# Mutations in a minibinder against a rubrerythrin diiron-binding protein

The target is a rubrerythrin diiron-binding domain-containing protein from Actinomycetota.

Target sequence: MTKTPTFIPLLNSVSRAETAAGAAFTAWAQTTTDKRLAKTLRLVAMRESEHGIAFAKRMLELNSEVYDDGLDFTAELTKVVASKRSDLSKMKALGFNKSNPTPDIFDAFFRDKSIDPTTGALLGRYICEERDTGRLLRTEHDRLHAAEKKRKARGNR

Starting binder sequence: SRREEAEKAAEIVMDLLKRNYGIDSSDKREELIEIFLGPDSDRSLFKFLIKNGFDYFFYVQVAALLKFLR

Structure prediction before any mutation:
């Protein structure tokens, strides 16, 4: 009898969420008229899509396959992105107007667990890329917010 | 019980906020319990975290860990 690693449900949930997020960020990159934001969103979409594939591949290597666990962590992302809001409004709705850096809550959880080196390397890269993605999107928010403030100041006079 | 599960979920969120940001969220305990007792708790949790200064990526991590930790 082969024992399934206890972290398989986590890998599955991340794989499914990242695949859906990749689609959402791809759509946003195609919708925005801001060329700099579009470039950033294409990178973000590529990262999210690649994470979905990488986690699914790791599950196969561990004798598991992605399955429908009934969860959709990306429903609000998809809803916000598909709306007719401005880019700035979308970023505010997703919290990128906040100063709190995206934390790594998985790092503390897995430091004391027996996770094989291959899964650990994948998680480490995922964590770093998620943190950097949060930073990139907050940077784009701040740029767009500053541009809007300048436009409003001229228009109000 | 359903209340006991909601309390456990609320305490997990509070612990994550304290461990990752040093934030004491005791004053939000009842709001979190109501979120986990109510309908559409995933959406309500997302909105709660956005309102309290966090982003989508933090929400996804919290939601995934709640499923994993029960």
């Amino acid at each position: 009898m082969t024992k399934t690693p206890t972290f398989i449900p986590l890998l599955n949930s991340v794989s499914r969420a990242e695949t859906a997020a990749g689609a959402a960020f791809t759509a946003w990159a195609q919708t925005t008229t801001d060329k700099r934001l579009a470039k950033t969103l294409r990178l973000v979409a590529m990262r999210e899509s690649e994470h979905g594939i990488a986690f699914a591949k790791r599950m196969l290597e561990l004798n598991s396959e992605v399955y429908d666990d009934g969860l959709d962590f990306t429903a609000e992302l998809t809803k916000v992105v598909a709306s007719k809001r401005s880019d700035l409004s979308k970023m505010k709705a997703l919290g990128f107007n906040k100063s709190n850096p995206t934390p790594d809550i998985f790092d503390a959880f897995f430091r004391d667990k027996s996770i094989d080196p291959t899964t650990g390397a994948l998680l480490g890269r995922y964590i770093c890329e998620e943190r950097d993605t949060g930073r990139l999107l907050r940077t784009e928010h701040d740029r767009l917010h500053a541009a809007e403030k300048k436009r409003k100041a001229r228009g109000n006079r | 019980s359903r209340r006991e599960e909601a309390e456990k979920a609320a305490e997990i969120v509070m612990d994550l906020l304290k461990r990752n940001y040093g934030i004491d969220s005791s004053d939000k305990r009842e709001e979190l319990i109501e979120i986990f007792l109510g309908p559409d708790s995933d959406r309500s949790l997302f909105k709660f975290l956005i309102k309290n200064g966090f982003d989508y990526f933090f929400y996804v991590q919290v939601a995934a860990l709640l499923k994993f930790l029960r």

Every structure and effect on binding described here comes from computation, not experiment.

## Trial 1: Asn20→Ser and Ile50→Gln

Carrying Asn20→Ser and Ile50→Gln, the binder is probably weaker than the parent sequence, here the starting design. In binder helix 1, the shorter Ser20 keeps target Pro103 but loses Ile105. In helix 3, Gln50 trades hydrophobic contact with target Leu94 and a backbone hydrogen bond to Lys98 for hydrogen bonds to the Lys92 and Ala93 backbone. Lost nonpolar contact at either site may be responsible.

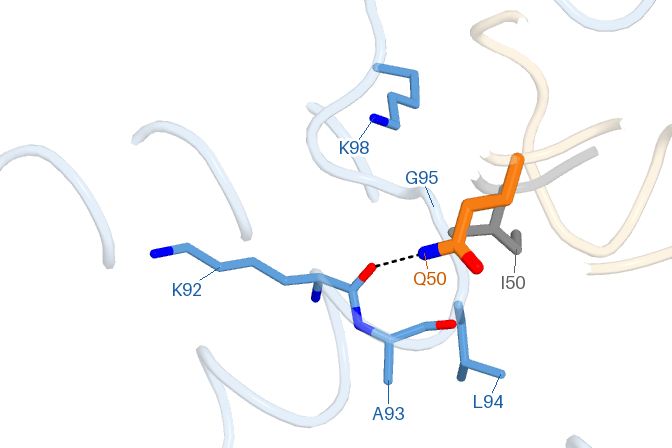
Ile50→Gln near target Lys92, Ala93 and Leu94, with the old side chain gray, the new one orange and target residues blue. Here and below, any dashes link polar atoms that lie close in one sampled model; the text counts only contacts that most of the models share.

## Trial 2: Ile50→Leu and Leu69→Trp

Under Ile50→Leu and Leu69→Trp, the predicted interface becomes neither stronger nor weaker. Leu50 leaves target Leu94 for Lys98, keeping its backbone hydrogen bond. At the end of binder helix 4, Trp69 reaches target Arg111, where leucine had no lasting contact. The added bulk brings no net benefit, and neither mutation is kept.

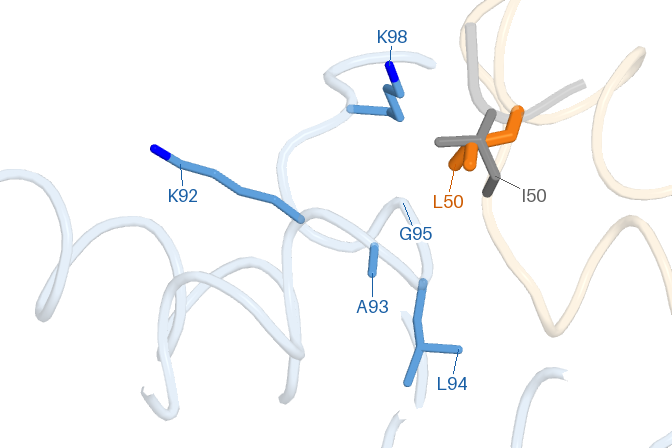
Ile50→Leu beside target Leu94 and Lys98.

## Trial 3: Lys28→Phe and Phe57→Asp

The Lys28→Phe, Phe57→Asp variant is predicted to bind less tightly than the parent sequence. Binder position 28, in helix 2, stays clear of the target. Phe57, in helix 4, lies against target Phe25, Phe96, Glu130, Thr133, Gly134 and Leu137. Aspartate gives up these contacts and brings a negative charge near Glu48 and Glu130, so repulsion is a plausible cause.

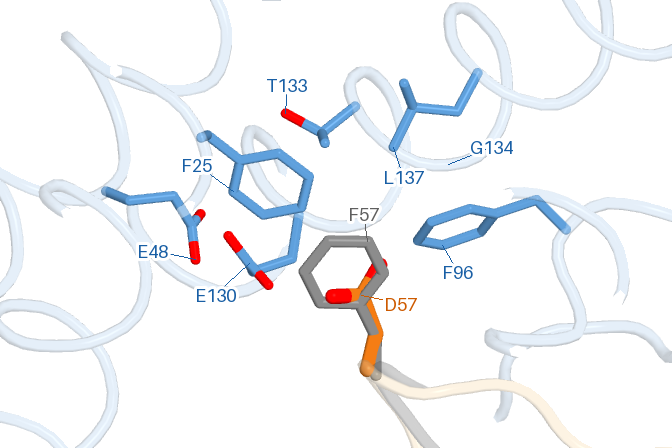
Phe57→Asp among target Phe25, Glu48, Phe96 and Glu130.

## Trial 4: Phe57→Asn

With Phe57→Asn, the binder is expected to be stronger than the parent sequence. Asn57 only grazes target Glu48, Phe96, Glu130 and Thr133, while binder Asp42 and Tyr56 gain hydrogen bonds to the backbone of target Asp72 and Phe73, respectively. A small neutral amide may let the binder settle differently without the repulsion of aspartate. The mutation is carried forward.

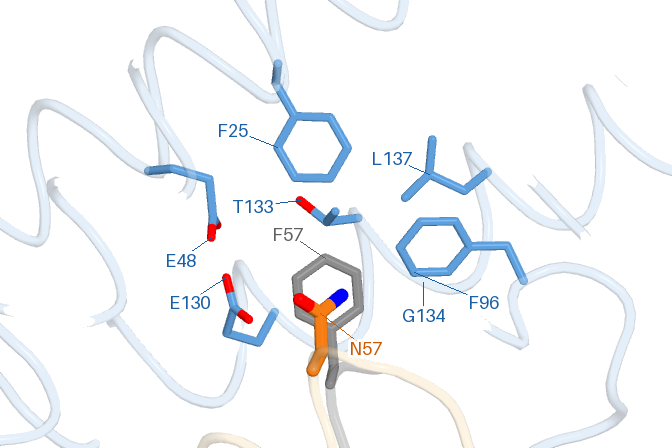
Phe57→Asn among target Glu48, Phe96, Glu130 and Thr133.

## Trial 5: Val60→Ile

Under Val60→Ile, the modelled interface becomes much weaker. Binder residue 60, in helix 4, keeps its contact with target Ala17 and now also reaches Phe73, while binder Lys67 loses target Asp69. The extra methyl group may crowd this particular arrangement, but the contacts do not explain so large a loss.

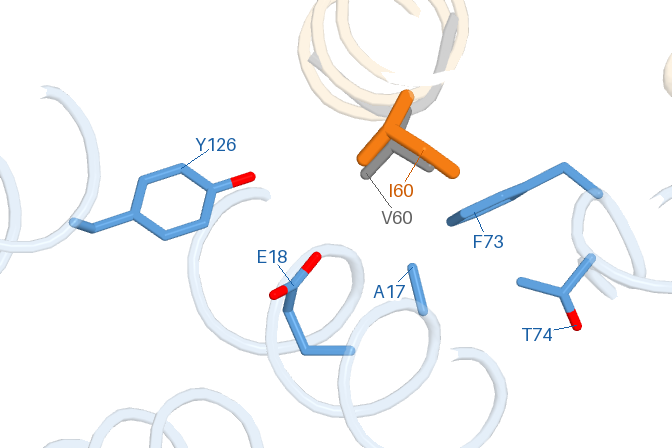
Val60→Ile beside target Ala17 and Phe73.

## Trial 6: Tyr56→Leu and Phe68→Gln

The Tyr56→Leu, Phe68→Gln variant is predicted to bind more tightly than the parent sequence. At the start of binder helix 4, Leu56 gives up tyrosine's hydrogen bond to the target Phe73 backbone and nestles among Phe25, Phe73 and Phe96, an aromatic cluster well suited to a nonpolar side chain. Its backbone bond to Leu94 survives.

Near the other end of the helix, Gln68 retains phenylalanine's contacts with target Phe7, Leu10 and Phe109 and adds hydrogen bonds to the Thr6 and Leu10 backbone. Either change could account for the gain, and both are kept.

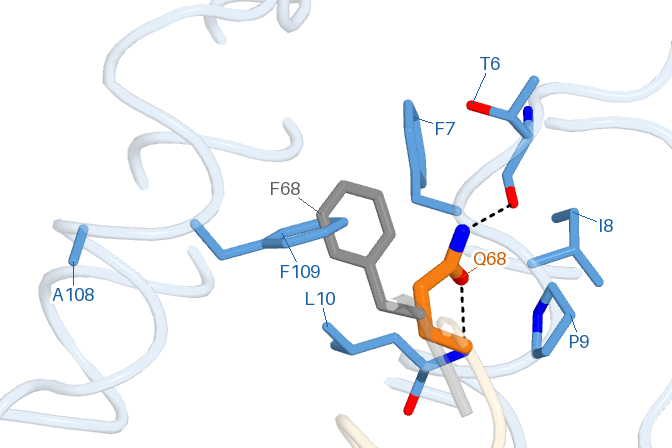
Phe68→Gln near target Thr6, Phe7, Leu10 and Phe109.

## Trial 7: Asp55→Ile and Val60→Leu

Carrying Asp55→Ile and Val60→Leu, the binder is probably far weaker than the parent sequence, and no reliable bound arrangement emerges. Binder Asp55, in the loop before helix 4, normally rests on target Gly95 and Phe96 and forms a salt bridge with Arg138. Isoleucine cannot supply that charge, and Leu60 may also fit poorly against target Ala17.

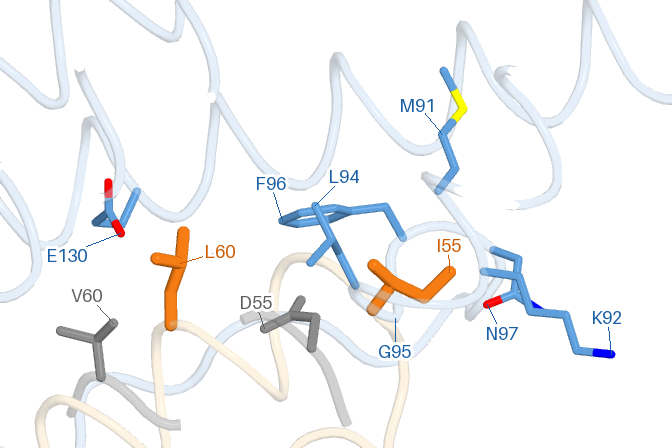
Asp55→Ile and Val60→Leu laid onto the parent's pose, near target Gly95, Phe96 and Glu130.

## Trial 8: Asn20→Trp and Arg43→Lys

Under Asn20→Trp and Arg43→Lys, the predicted interface becomes much weaker, and the binder's placement is uncertain. Tryptophan may be too large for the spot that binder Asn20 occupies against target Pro103 and Ile105. Lys43, in helix 3, preserves the positive charge that lies beside target Glu76, though the trial cannot separate the two effects.

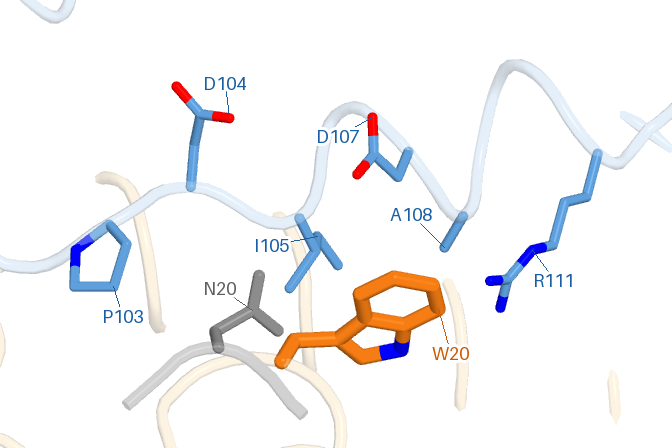
Asn20→Trp near target Pro103 and Ile105.

## Trial 9: Asp55→Glu, Leu65→Phe and Lys67→Gln

The Asp55→Glu, Leu65→Phe, Lys67→Gln variant is computed to bind far less tightly than the parent sequence. Glu55 keeps the charge but swaps the salt bridge with target Arg138 for a hydrogen bond to Thr102. In helix 4, Phe65 moves from target Ile105 and Phe109 to Phe106. Gln67 touches Leu71 but loses Ser13 and Asp69, including a hydrogen bond to the latter's backbone. Any of these exchanges could be costly.

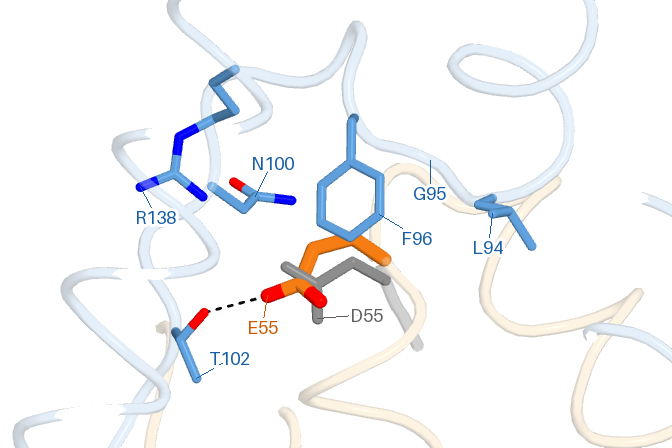
Asp55→Glu near target Gly95, Phe96, Thr102 and Arg138.

## Trial 10: Arg43→His and Asp55→Trp

With Arg43→His and Asp55→Trp, the binder is expected to be far weaker than the parent sequence, and it cannot be placed with confidence. Histidine is shorter and mostly neutral, likely a poorer partner for target Glu76. Trp55 puts a large ring where a small acid meets target Gly95, Phe96 and Arg138.

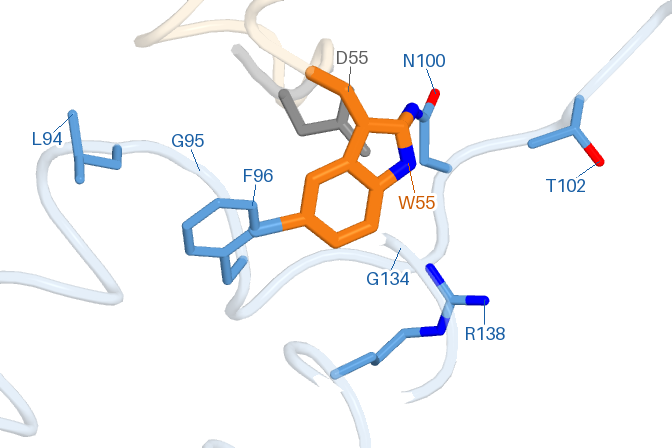
Asp55→Trp near target Gly95, Phe96 and Arg138.

## Trial 11: Asp55→Val, Leu65→Tyr and Gln68→Phe

Under Asp55→Val, Leu65→Tyr and Gln68→Phe, the modelled interface becomes much weaker, with no dependable binding geometry. Val55 cannot pair with target Arg138, Tyr65 adds bulk and a hydroxyl beside Ile105 and Phe109, and Phe68 cannot make glutamine's hydrogen bonds. Every replacement of binder Asp55 accompanies a large loss, although none is tested alone.

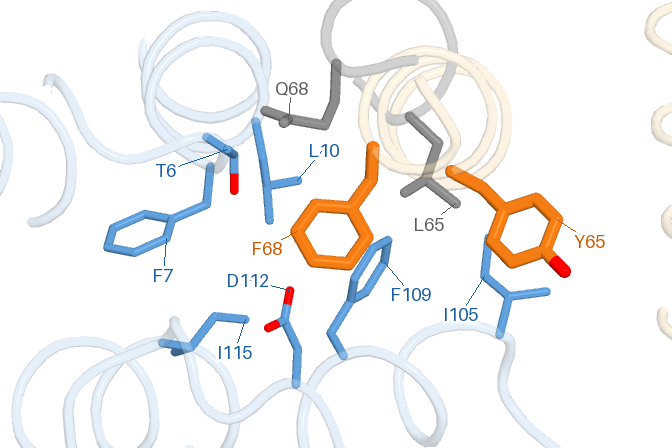
Gln68→Phe and Leu65→Tyr near target Thr6, Leu10, Ile105 and Phe109.

## Trial 12: Asn52→Arg, Val60→Ile and Gln61→Met

The Asn52→Arg, Val60→Ile, Gln61→Met variant is predicted to bind more tightly than the parent sequence. Binder residue 52, in helix 3, has no persistent target contact before or after. In helix 4, Met61 gives up glutamine's hydrogen bond to the target Ile105 backbone, keeps Ile105 and Phe106, and extends to Thr102, Tyr126, Ile127 and Glu130. A flexible nonpolar chain suits this partly hydrophobic site and is a likely, though unisolated, source of the gain.

Ile60 now touches target Ala17 without reaching Phe73. Its cost in trial 5 may therefore depend on neighbors such as binder residue 56, then a tyrosine. All three mutations are carried forward.

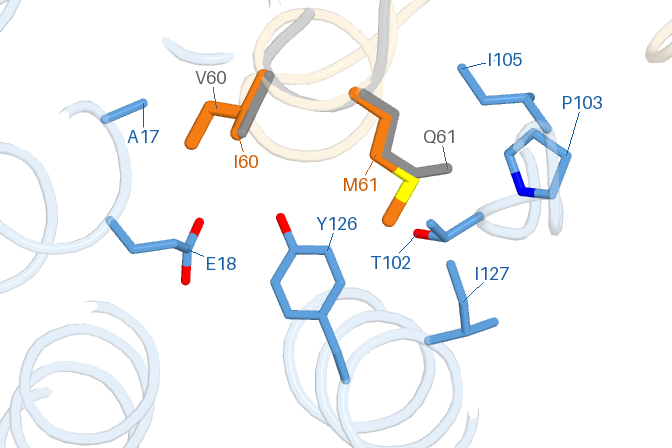
Gln61→Met and Val60→Ile near target Ala17, Ile105, Tyr126 and Ile127.

## Trial 13: Phe46→Tyr, Phe54→Asp and Phe58→Ile

Carrying Phe46→Tyr, Phe54→Asp and Phe58→Ile, the binder is probably far weaker than the parent sequence, and its position on the target is unresolved. Binder Phe46 lies against target Glu76 and Leu94, Phe54 brushes Gly95 and Asn100, and Phe58 covers Pro103 and Ile105. Adding polarity at the first two sites and removing the ring at the third could disturb either the interface or the binder's own fold.

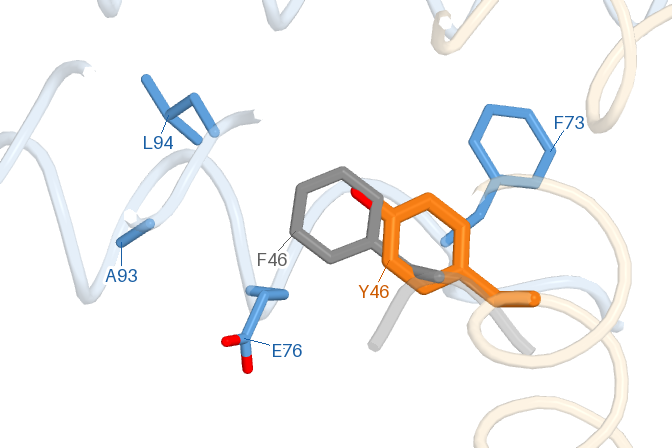
Phe46→Tyr near target Glu76 and Leu94.

## Trial 14: Phe46→Gly and Lys47→Thr

Under Phe46→Gly and Lys47→Thr, the predicted interface becomes much weaker, and no credible complex is obtained. Glycine removes the ring that meets target Glu76 and Leu94 and may destabilize binder helix 3. Thr47 removes a positive charge near Glu76, although the lysine makes only slight contact there.

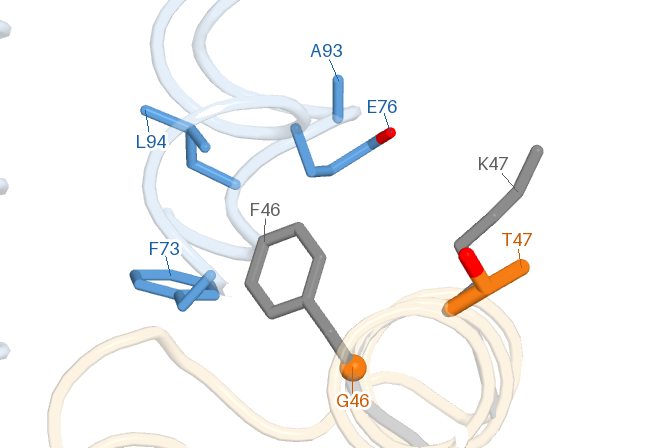
Phe46→Gly and Lys47→Thr laid onto the parent's pose, near target Glu76 and Leu94.

## Trial 15: Leu56→Tyr

The Leu56→Tyr variant is computed to bind far less tightly than the parent sequence. Tyrosine regains its hydrogen bond to the target Phe73 backbone but loses leucine's nonpolar contacts with Phe25, Phe73 and Phe96. Neighboring binder Asn57 also loses its hydrogen bond to the target Glu130 backbone. This single reversion supports leucine in the current background, probably because it fits the aromatic cluster better.

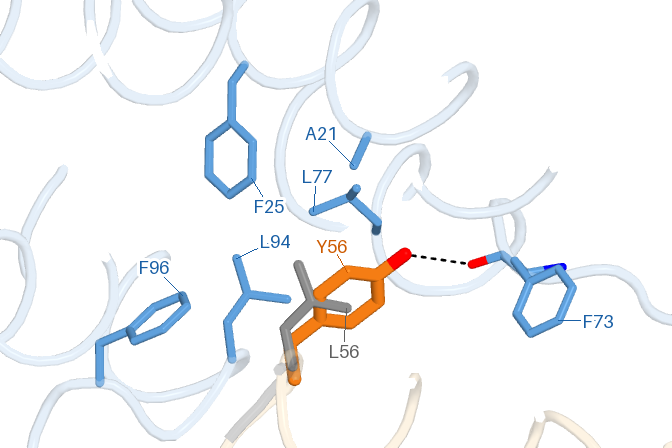
Leu56→Tyr among target Phe25, Phe73, Leu77 and Phe96.

## Trial 16: Ile50→Leu

With Ile50→Leu, the binder is expected to be about as strong as the parent sequence. The side chain shifts from target Leu94 and Gly95 to Ala93. As in trial 2, the site appears to accept either hydrophobic isomer, and isoleucine is retained.

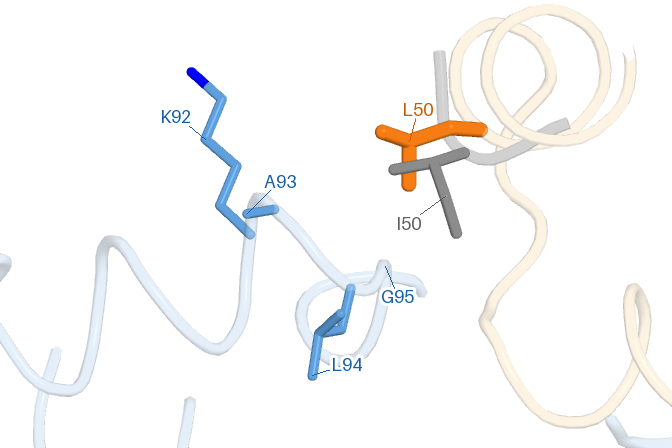
Ile50→Leu beside target Ala93, Leu94 and Gly95.

## Trial 17: Arg43→Asn, Gly53→Tyr and Gln68→Trp

Under Arg43→Asn, Gly53→Tyr and Gln68→Trp, the modelled interface becomes much weaker, leaving the binding mode uncertain. Asn43 cannot form arginine's salt bridge with target Glu76. Tyr53 may strain the binder loop, where the glycine backbone hydrogen-bonds to target Asn100. Trp68 replaces the amide that bonds to the target Thr6 and Leu10 backbone with a bulky ring.

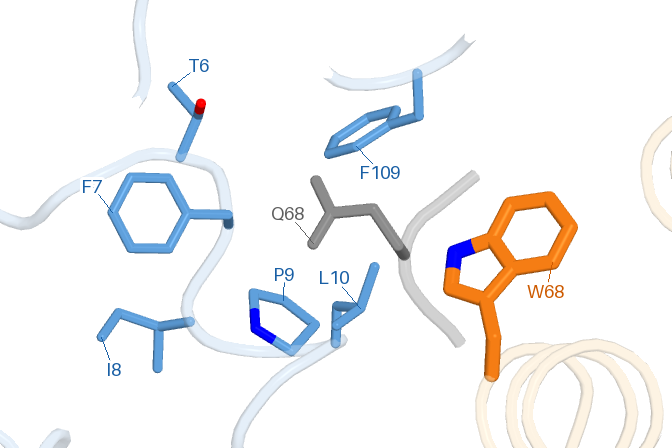
Gln68→Trp laid onto the parent's pose, near target Thr6, Phe7, Leu10 and Phe109.

## Trial 18: Leu16→Arg, Tyr21→Phe and Phe58→Tyr

The Leu16→Arg, Tyr21→Phe, Phe58→Tyr variant is predicted to bind far less tightly than the parent sequence and has no well-defined placement. Arg16 introduces charge where binder helix 1 skims target Ile105. Phe21 lacks the hydroxyl available to bond with the target Pro101 backbone, while Tyr58 adds one beside nonpolar Pro103 and Ile105. Each change plausibly mismatches this target loop.

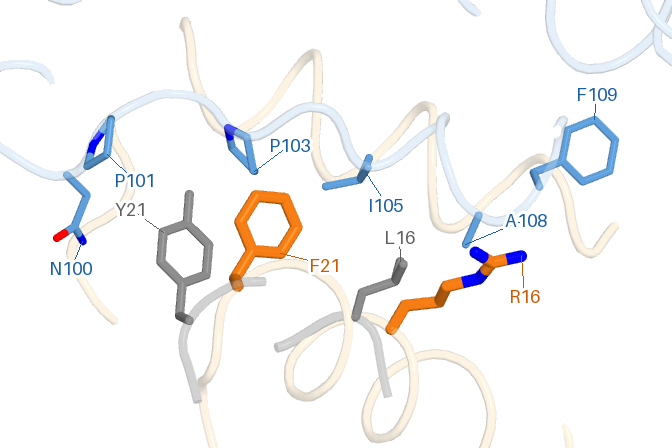
Tyr21→Phe and Leu16→Arg laid onto the parent's pose, near target Pro101, Pro103 and Ile105.

## Trial 19: Arg19→Ala, Tyr21→Leu and Ile60→Asn

Carrying Arg19→Ala, Tyr21→Leu and Ile60→Asn, the binder is probably far weaker than the parent sequence, again without a trustworthy bound structure. Ala19 removes a like charge near target Arg111, which might be expected to help. However, Leu21 lacks the ring that meets target Asn100 and Pro103 and the hydroxyl for Pro101, and Asn60 sets a polar group against Ala17.

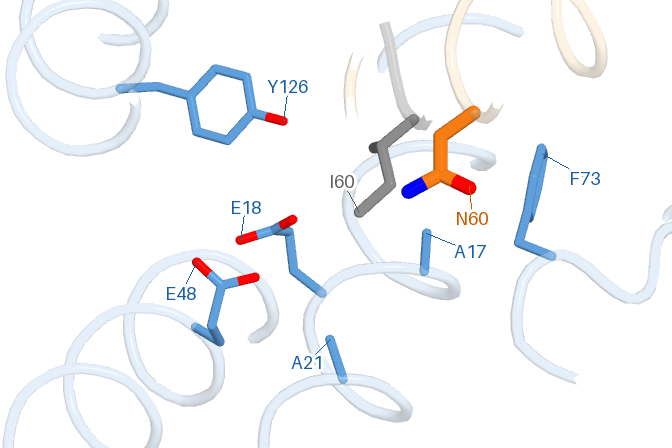
Ile60→Asn near target Ala17, Ala21 and Phe73.

## The resulting binder

The best design is that of trial 12, which carries Asn52→Arg, Tyr56→Leu, Phe57→Asn, Val60→Ile, Gln61→Met and Phe68→Gln. It is predicted to bind far better than the starting design, with a confidently modelled interface.

Final binder sequence: SRREEAEKAAEIVMDLLKRNYGIDSSDKREELIEIFLGPDSDRSLFKFLIKRGFDLNFYIMVAALLKQLR

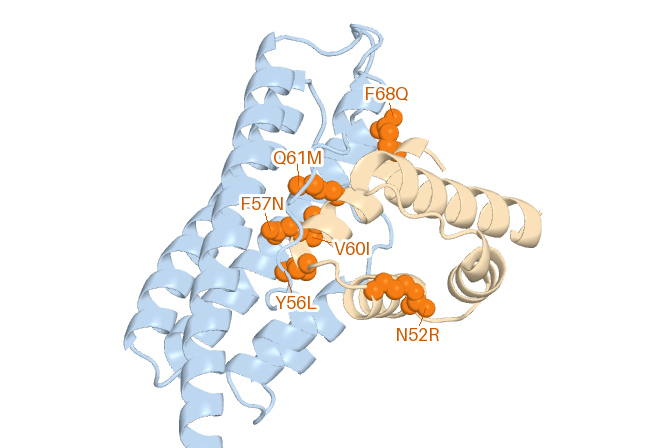
The whole final complex, with the target pale blue, the binder pale orange and side chains that differ from the start as orange spheres.

## What the target wants from a binder

The predictions favor an interface centered on binder helix 4. The clearest preferences, each supported by a single mutation, are leucine over tyrosine at position 56, against target Phe25, Phe73 and Phe96, and a small neutral amide over phenylalanine at 57, beside Glu130. Grouped mutations also favor methionine at 61, reaching target Tyr126 and Ile127, and glutamine at 68, bonding to the Thr6 and Leu10 backbone. Position 60 appears to need a compact hydrophobic residue against target Ala17, with the choice of valine or isoleucine depending on its neighbors. Position 50 accepts isoleucine or leucine.

On less direct evidence, the predictions favor keeping binder Asn20, Tyr21 and Phe58 against the target loop around Pro103, Arg43 and Phe46 by target Glu76, and Gly53 and Asp55 in the binder loop. Asp55 still meets target Gly95 and Phe96 in the final model, but its salt bridge is absent, so shape may matter as well as charge. The changes to avoid are negative charge at binder position 57, aromatic bulk at 56, 65 or 68, and loss of the Tyr21 hydroxyl, though most of these are tested only alongside other mutations.